# Shaping a nanobody against SdhE

Our target is FAD assembly factor SdhE, from Alphaproteobacteria: MVDTAETRRKRVVFRSHHTGMKENDILFGAFVDRHLPSLSDAEVEWLERLLMDHNDIDLNAWMTGKTPYPPELEHPVMQRLLNFQYIP

Our starting nanobody, numbered sequentially rather than by an antibody scheme, is: QWQLVESGGGLVQAGGSLRLSCTASGFTVSDAQTGWYRQTAGNEREWVAFIQINGHPGYADSVKGRFTISRDNAKNTVYLQMNSLKPEDTAVYYCAARRARASLLSGGPLYYWGQGTPVTVSS

Every structure and outcome here is computed, so a prediction, not an assay, decides how each trial fares.

## CDR2 and the front of CDR3

We begin with the swap Q52E, and the binder is predicted to hold the target far less firmly. Gln52, in CDR2, rests against the target's Pro68 and Tyr69 and hydrogen bonds to the Tyr69 backbone. With glutamate, no reliable pose emerges. The shape is similar, so the likely trouble is trading a hydrogen bond donor for a negative charge. The starting design remains our template, the best so far, on which each trial builds.

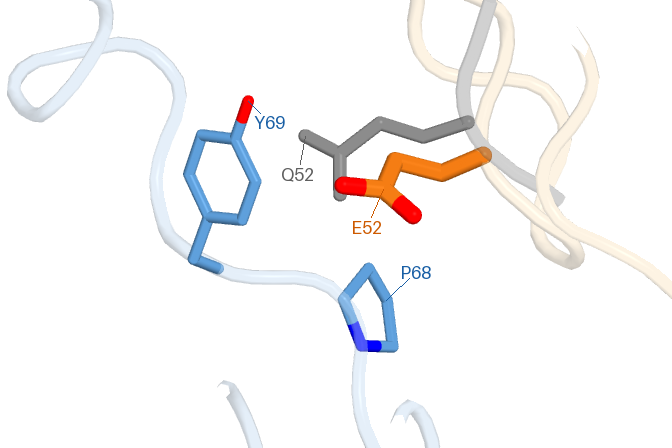
Q52E, with the old side chain in gray, the new in orange, and target Pro68 and Tyr69 in blue. The close-ups each come from a single predicted structure, whose polar contacts are dashed; the text goes by what most predictions agree on, which may be fewer bonds.

Next, R101S in CDR3 likely makes a tighter binder, and this becomes the template. Arginine and serine make the same backbone-to-backbone hydrogen bond with the target's Thr64, so the contacts don't explain the gain. Perhaps a long, charged side chain is a burden where the backbone does the binding.

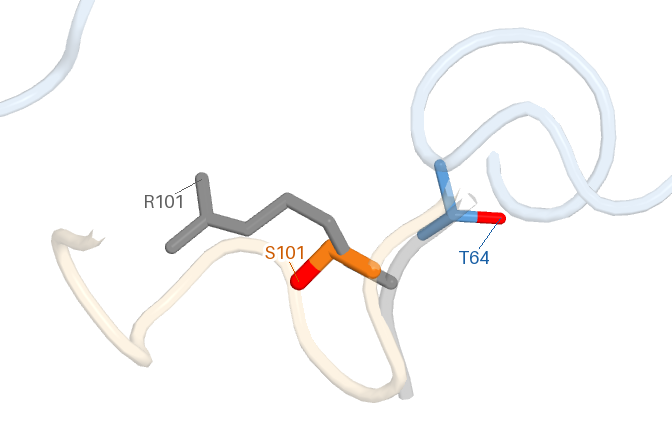
R101S beside target Thr64.

Were the binder to take on Q52E, L104F, L110R and Y111R together, we would expect a large loss of binding. The binder has no dependable placement. In the template, Leu104 sits among the target's Glu23, Leu27, Met63 and Thr64, Tyr111 lies against target Leu82 and Asn83, and Leu110 grazes target Gln85. Since Q52E is so costly alone, we learn little about its companions.

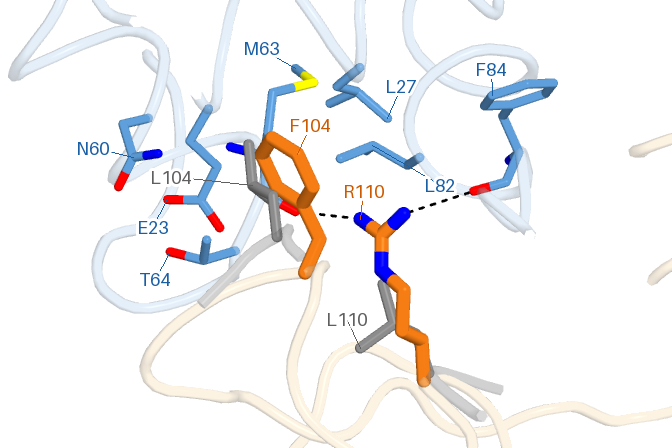
L104F and L110R, with target Glu23, Leu27, Met63, Thr64 and Leu82.

With Q52H, I53F, A102K and G108V, the modelled grip is far weaker, and the pose is uncertain. Gln52 is again replaced, as is Ala102, whose backbone bonds to the target's Lys66. The template's Ile53 and Gly108 have little contact to lose. We may suspect position 52, but cannot separate the four swaps.

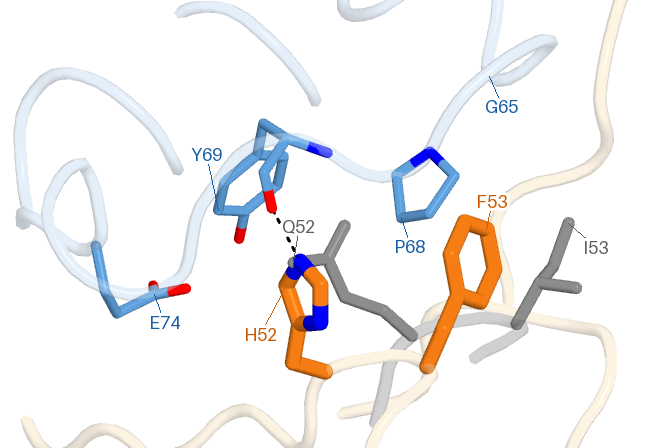
Q52H and I53F, with target Gly65, Pro68, Tyr69 and Glu74.

## The loops facing the target's helices and Pro68

L104I likely leaves the binder neither tighter nor looser, so we keep leucine. Isoleucine covers the same target residues, Glu23, Leu27, Met63 and Thr64. The backbone hydrogen bond to Glu23 goes, while the binder's Phe50 picks up target Leu82. This partly hydrophobic patch seems to accept either branching pattern.

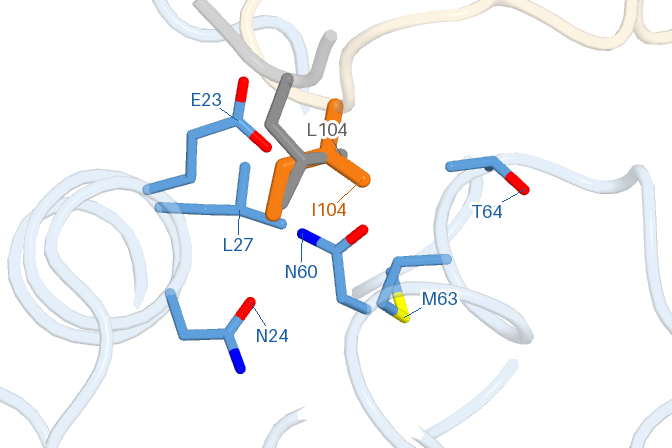
L104I among target Glu23, Leu27, Met63 and Thr64.

If we make N54I, the predicted result is a large loss of binding. Asn54, in CDR2, leans on the target's Pro68, and with isoleucine the complex has no clear arrangement. You might expect a greasy side chain to suit proline, but isoleucine branches close to the backbone and may resist a turn that asparagine allows.

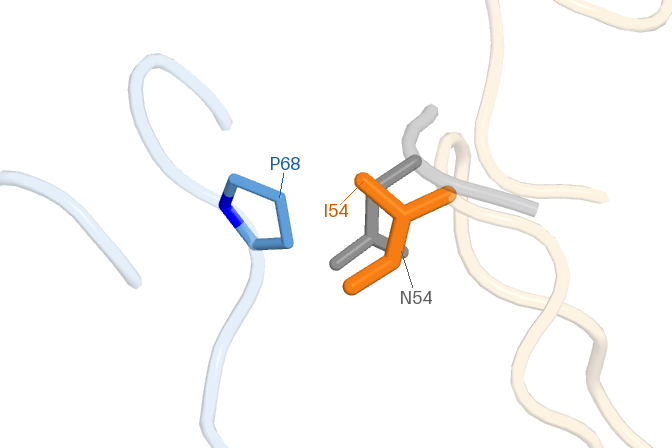
N54I beside target Pro68.

With R98W, the binder is expected to hold on far less firmly. Arg98, in CDR3, hydrogen bonds to the backbone of the target's Met63 and Leu82, bridging separate helices, and also lies along Leu82. Tryptophan gives no trustworthy pose. Its rigid ring probably cannot reproduce that bridge.

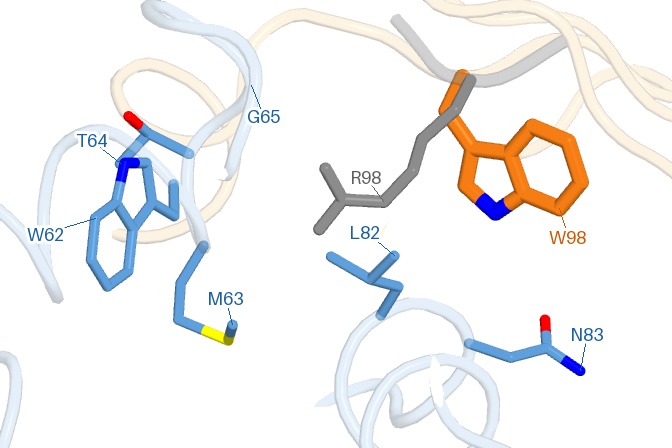
R98W laid onto the earlier design's pose, with target Trp62, Met63, Leu82 and Asn83.

R98M likely makes a far looser binder than the template, again without a settled pose. Methionine is slim and flexible, so bulk alone cannot explain both results. What both replacements lack is arginine's charged, hydrogen-donating tip, which appears to suit the target's backbone oxygens.

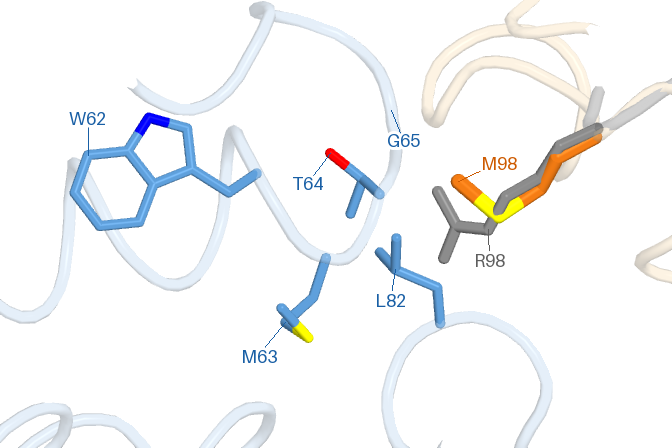
R98M laid onto the earlier design's pose, with target Trp62, Met63 and Leu82.

Were we to adopt L104S, computed binding would fall sharply. Leucine's place against the target's Leu27 and Met63 gives way to an uncertain pose. Since isoleucine is tolerated here, we can infer that this patch needs hydrophobic bulk, which small, polar serine cannot supply.

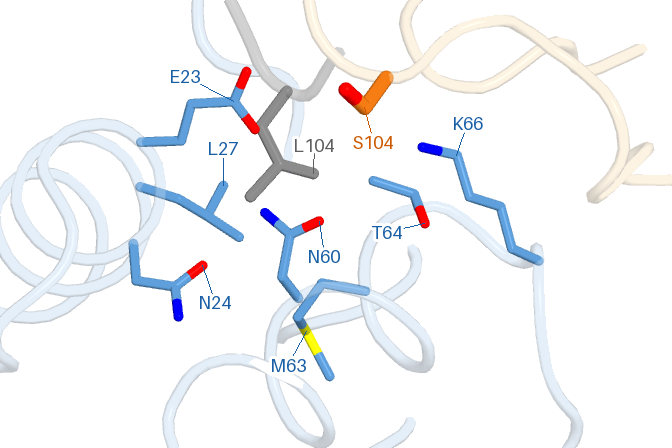
L104S laid onto the earlier design's pose, with target Glu23, Leu27, Met63 and Thr64.

## The rim and CDR1

With R99Y, the predicted hold is far less firm. Arg99 only brushes the target's Thr64, yet the tyrosine variant cannot be placed with confidence. Direct contacts don't account for this. Arginine may help shape CDR3, or its charge may matter.

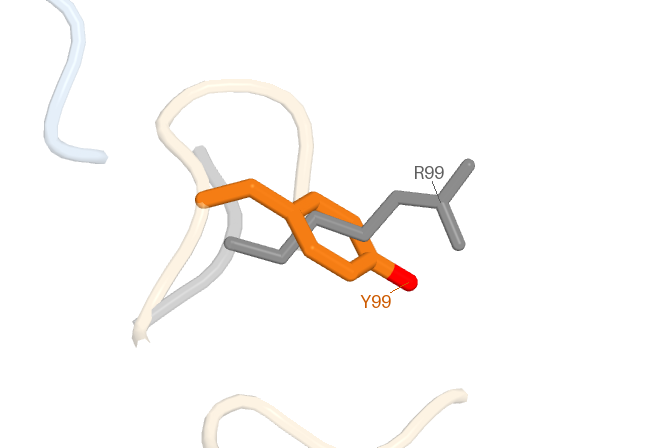
R99Y laid onto the earlier design's pose, with no target residue close enough to draw.

L110N probably binds about as tightly as the template, which we retain. Leu110 skims the target's Gln85, and asparagine makes no lasting contact. Unlike the leucine at 104, this one seems to have little hydrophobic packing to give up.

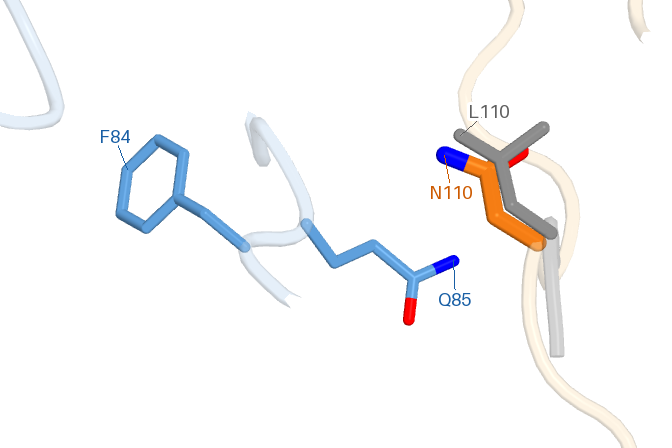
L110N near target Phe84 and Gln85.

Give the binder V29F, in CDR1, and the prediction is an improvement in binding, so we carry it forward. Neither residue steadily touches the target. The binder's Phe50 gains contact with target Leu82, but that also happens with L104I, without a net benefit. The effect may be indirect, with the larger ring steadying the nanobody's own loops.

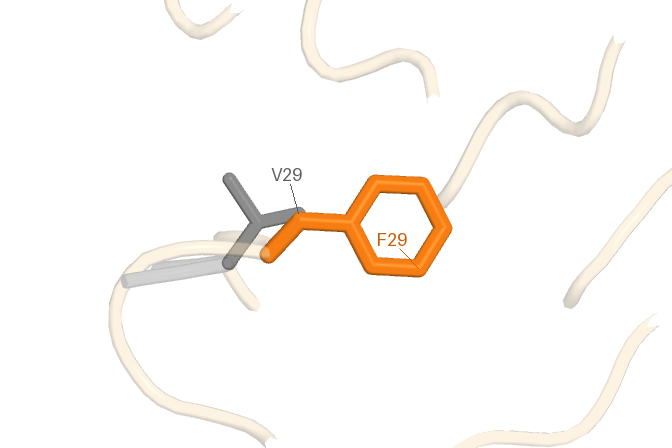
V29F, with no target residue close enough to draw.

## The proline-rich loop and Asn83

Now take I53F, H56Y, P57T and Y111H together: the binder is predicted to hold the target more firmly, and all four enter the template. Phe53 reaches target Pro68, whereas isoleucine only grazed target Gly65. Tyr56 keeps the contact with target Pro71, and aromatic faces generally suit proline rings. Position 57 has no steady contact either way.

His111 trades tyrosine's packing against target Leu82 for hydrogen bonds to that residue's backbone and to neighbouring Asn83. The binder's Tyr37 also engages Asn83, and its Leu104 backbone bonds to target Tyr86, while Ser103 and Leu105 let go of target Glu23 and Ile26, respectively. No single swap can claim the gain.

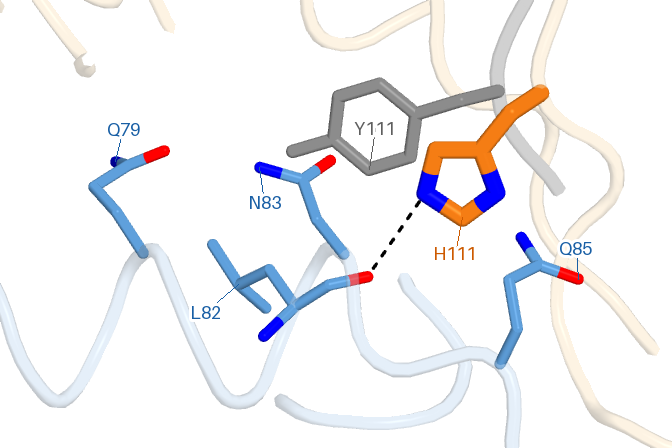
Y111H with target Gln79, Leu82, Asn83 and Gln85.

The set F53I, L104F, G107A and H111Q likely makes the binder neither tighter nor looser, and the template stands. Phe104 covers leucine's patch, and Gln111 keeps a hydrogen bond to target Asn83. Ile53 withdraws from target Pro68, and Ala107 has no steady contact. Bonds from the binder's backbone to target Glu23, Lys66 and Tyr86 disappear, but its Ser103 and Leu105 gain contacts, so the changes may offset each other.

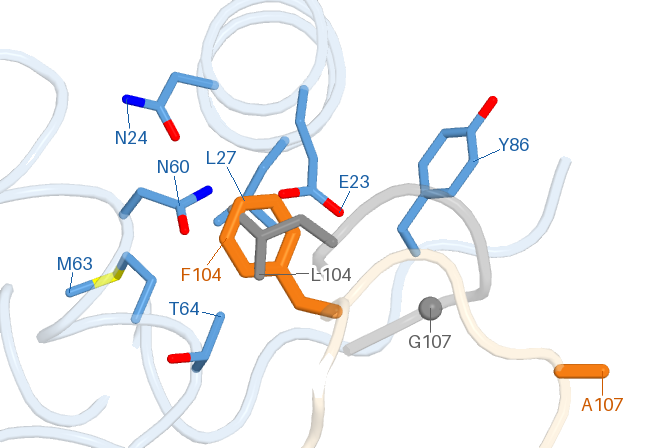
L104F and G107A, with target Glu23, Leu27, Met63, Thr64 and Tyr86.

Were the binder to take on N54D, we would expect a large loss of binding. Aspartate loses asparagine's contact with target Pro68, and the binder's Phe50 parts from target Leu82, among other shifts. Aspartate matches asparagine in size, so together with N54I this suggests a need for a side chain that is both polar and neutral.

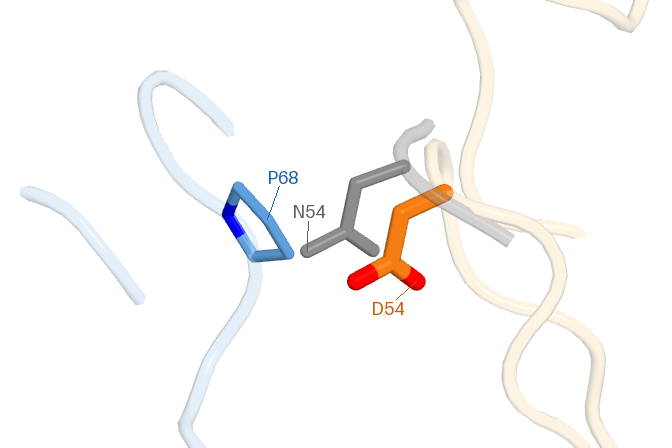
N54D beside target Pro68.

## Along the target from Met63 to Pro71

With S101R, which restores the original arginine, the modelled hold is less firm. The backbone bond to target Thr64 survives, but contacts shift along CDR3, and Arg98 loses its bond to target Leu82. Serine is now preferred in two different backgrounds, perhaps because it lets the loop settle more easily.

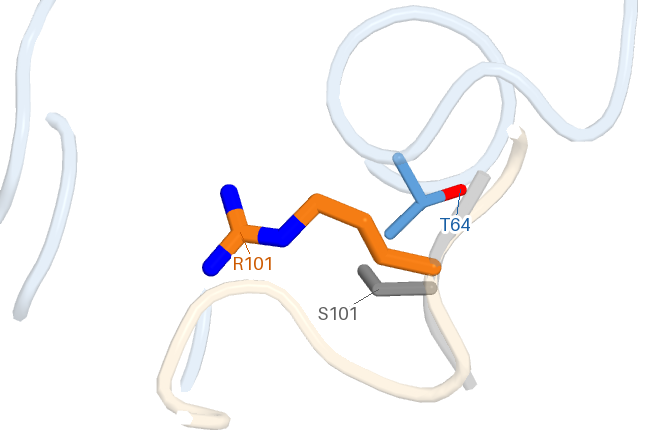
S101R beside target Thr64.

Combining T34M, F53I, Y56R and H111L likely makes a far looser binder. No convincing pose remains. We remove the rings facing the target's Pro68 and Pro71, and leucine's side chain cannot replace histidine's hydrogen bonds. Thr34 has no steady target contact, though a larger residue could disturb the fold. Any of these might contribute.

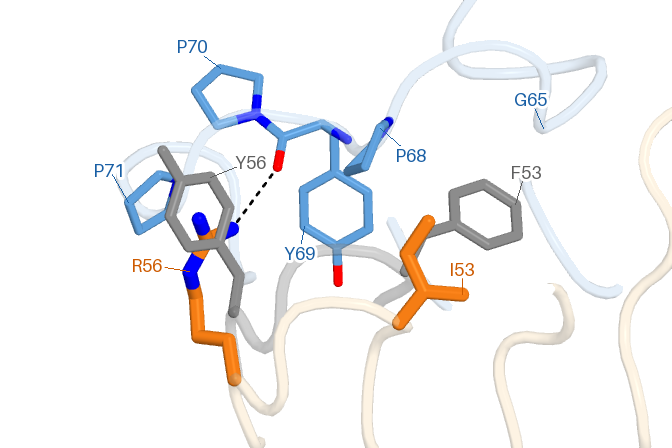
Y56R and F53I, with target Gly65, Pro68, Tyr69, Pro70 and Pro71.

If we introduce P109S, the predicted result is a loss of binding. Pro109 sits against the target's Met63 and Thr64, while serine finds no stable partner. CDR3 also loses its backbone bonds to target Tyr86. Proline plausibly provides both a nonpolar surface and stiffness for the loop.

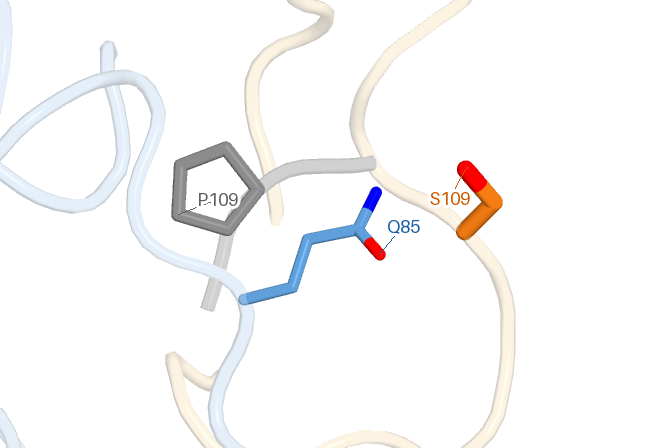
P109S, with the old binder laid onto the new pose and target Gln85 drawn.

With Q52W, the binder is computed to hold the target far less firmly, and its placement is unresolved. Tryptophan can donate a hydrogen bond, but is probably too bulky to reach the target's Tyr69 backbone as glutamine does. Alongside Q52E, this suggests that both size and chemistry matter here.

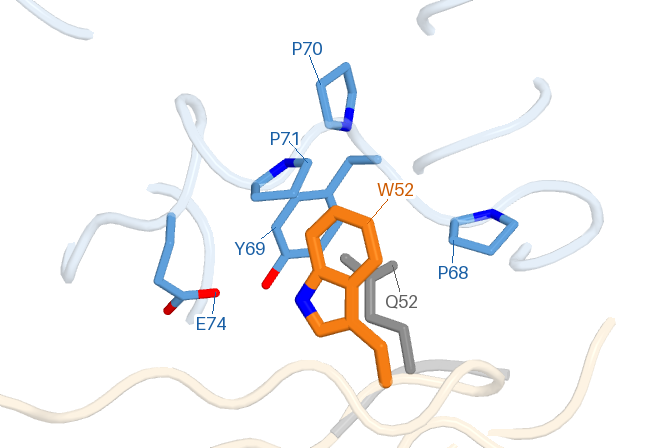
Q52W with target Pro68, Tyr69, Pro70, Pro71 and Glu74.

## The whole interface

Our best design carries V29F, I53F, H56Y, P57T, R101S and Y111H. It is predicted to bind far better than the start, with moderate confidence in the modelled interface.

Its sequence is: QWQLVESGGGLVQAGGSLRLSCTASGFTFSDAQTGWYRQTAGNEREWVAFIQFNGYTGYADSVKGRFTISRDNAKNTVYLQMNSLKPEDTAVYYCAARRASASLLSGGPLHYWGQGTPVTVSS

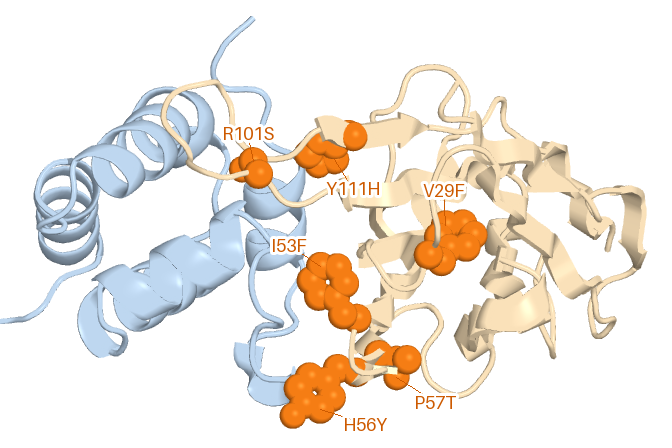
The final complex, with the target in pale blue, the binder in pale orange, and side chains that differ from the start as orange spheres.

So what does SdhE want from a binder? Along its proline-rich loop, the predictions favor neutral amides at binder positions 52 and 54. Aromatic rings at 53 and 56, and a hydrogen-bonding side chain at 111 facing target Asn83, are favored as part of a group. The binder's Tyr37, Trp47 and Phe50 add contacts around target Gln79, though no trial tests them.

In CDR3, the predictions favor Arg98 to bridge the target's backbone, a sizeable hydrophobic residue at 104, serine over arginine at 101, and proline at 109, while 110 seems more forgiving. They also favor Phe29 and Arg99, despite little or no direct contact. They advise against an acid at 52 or 54, a big ring at 52 or 99, isoleucine at 54, a hydrophobic replacement at 98, and a small polar residue at 104.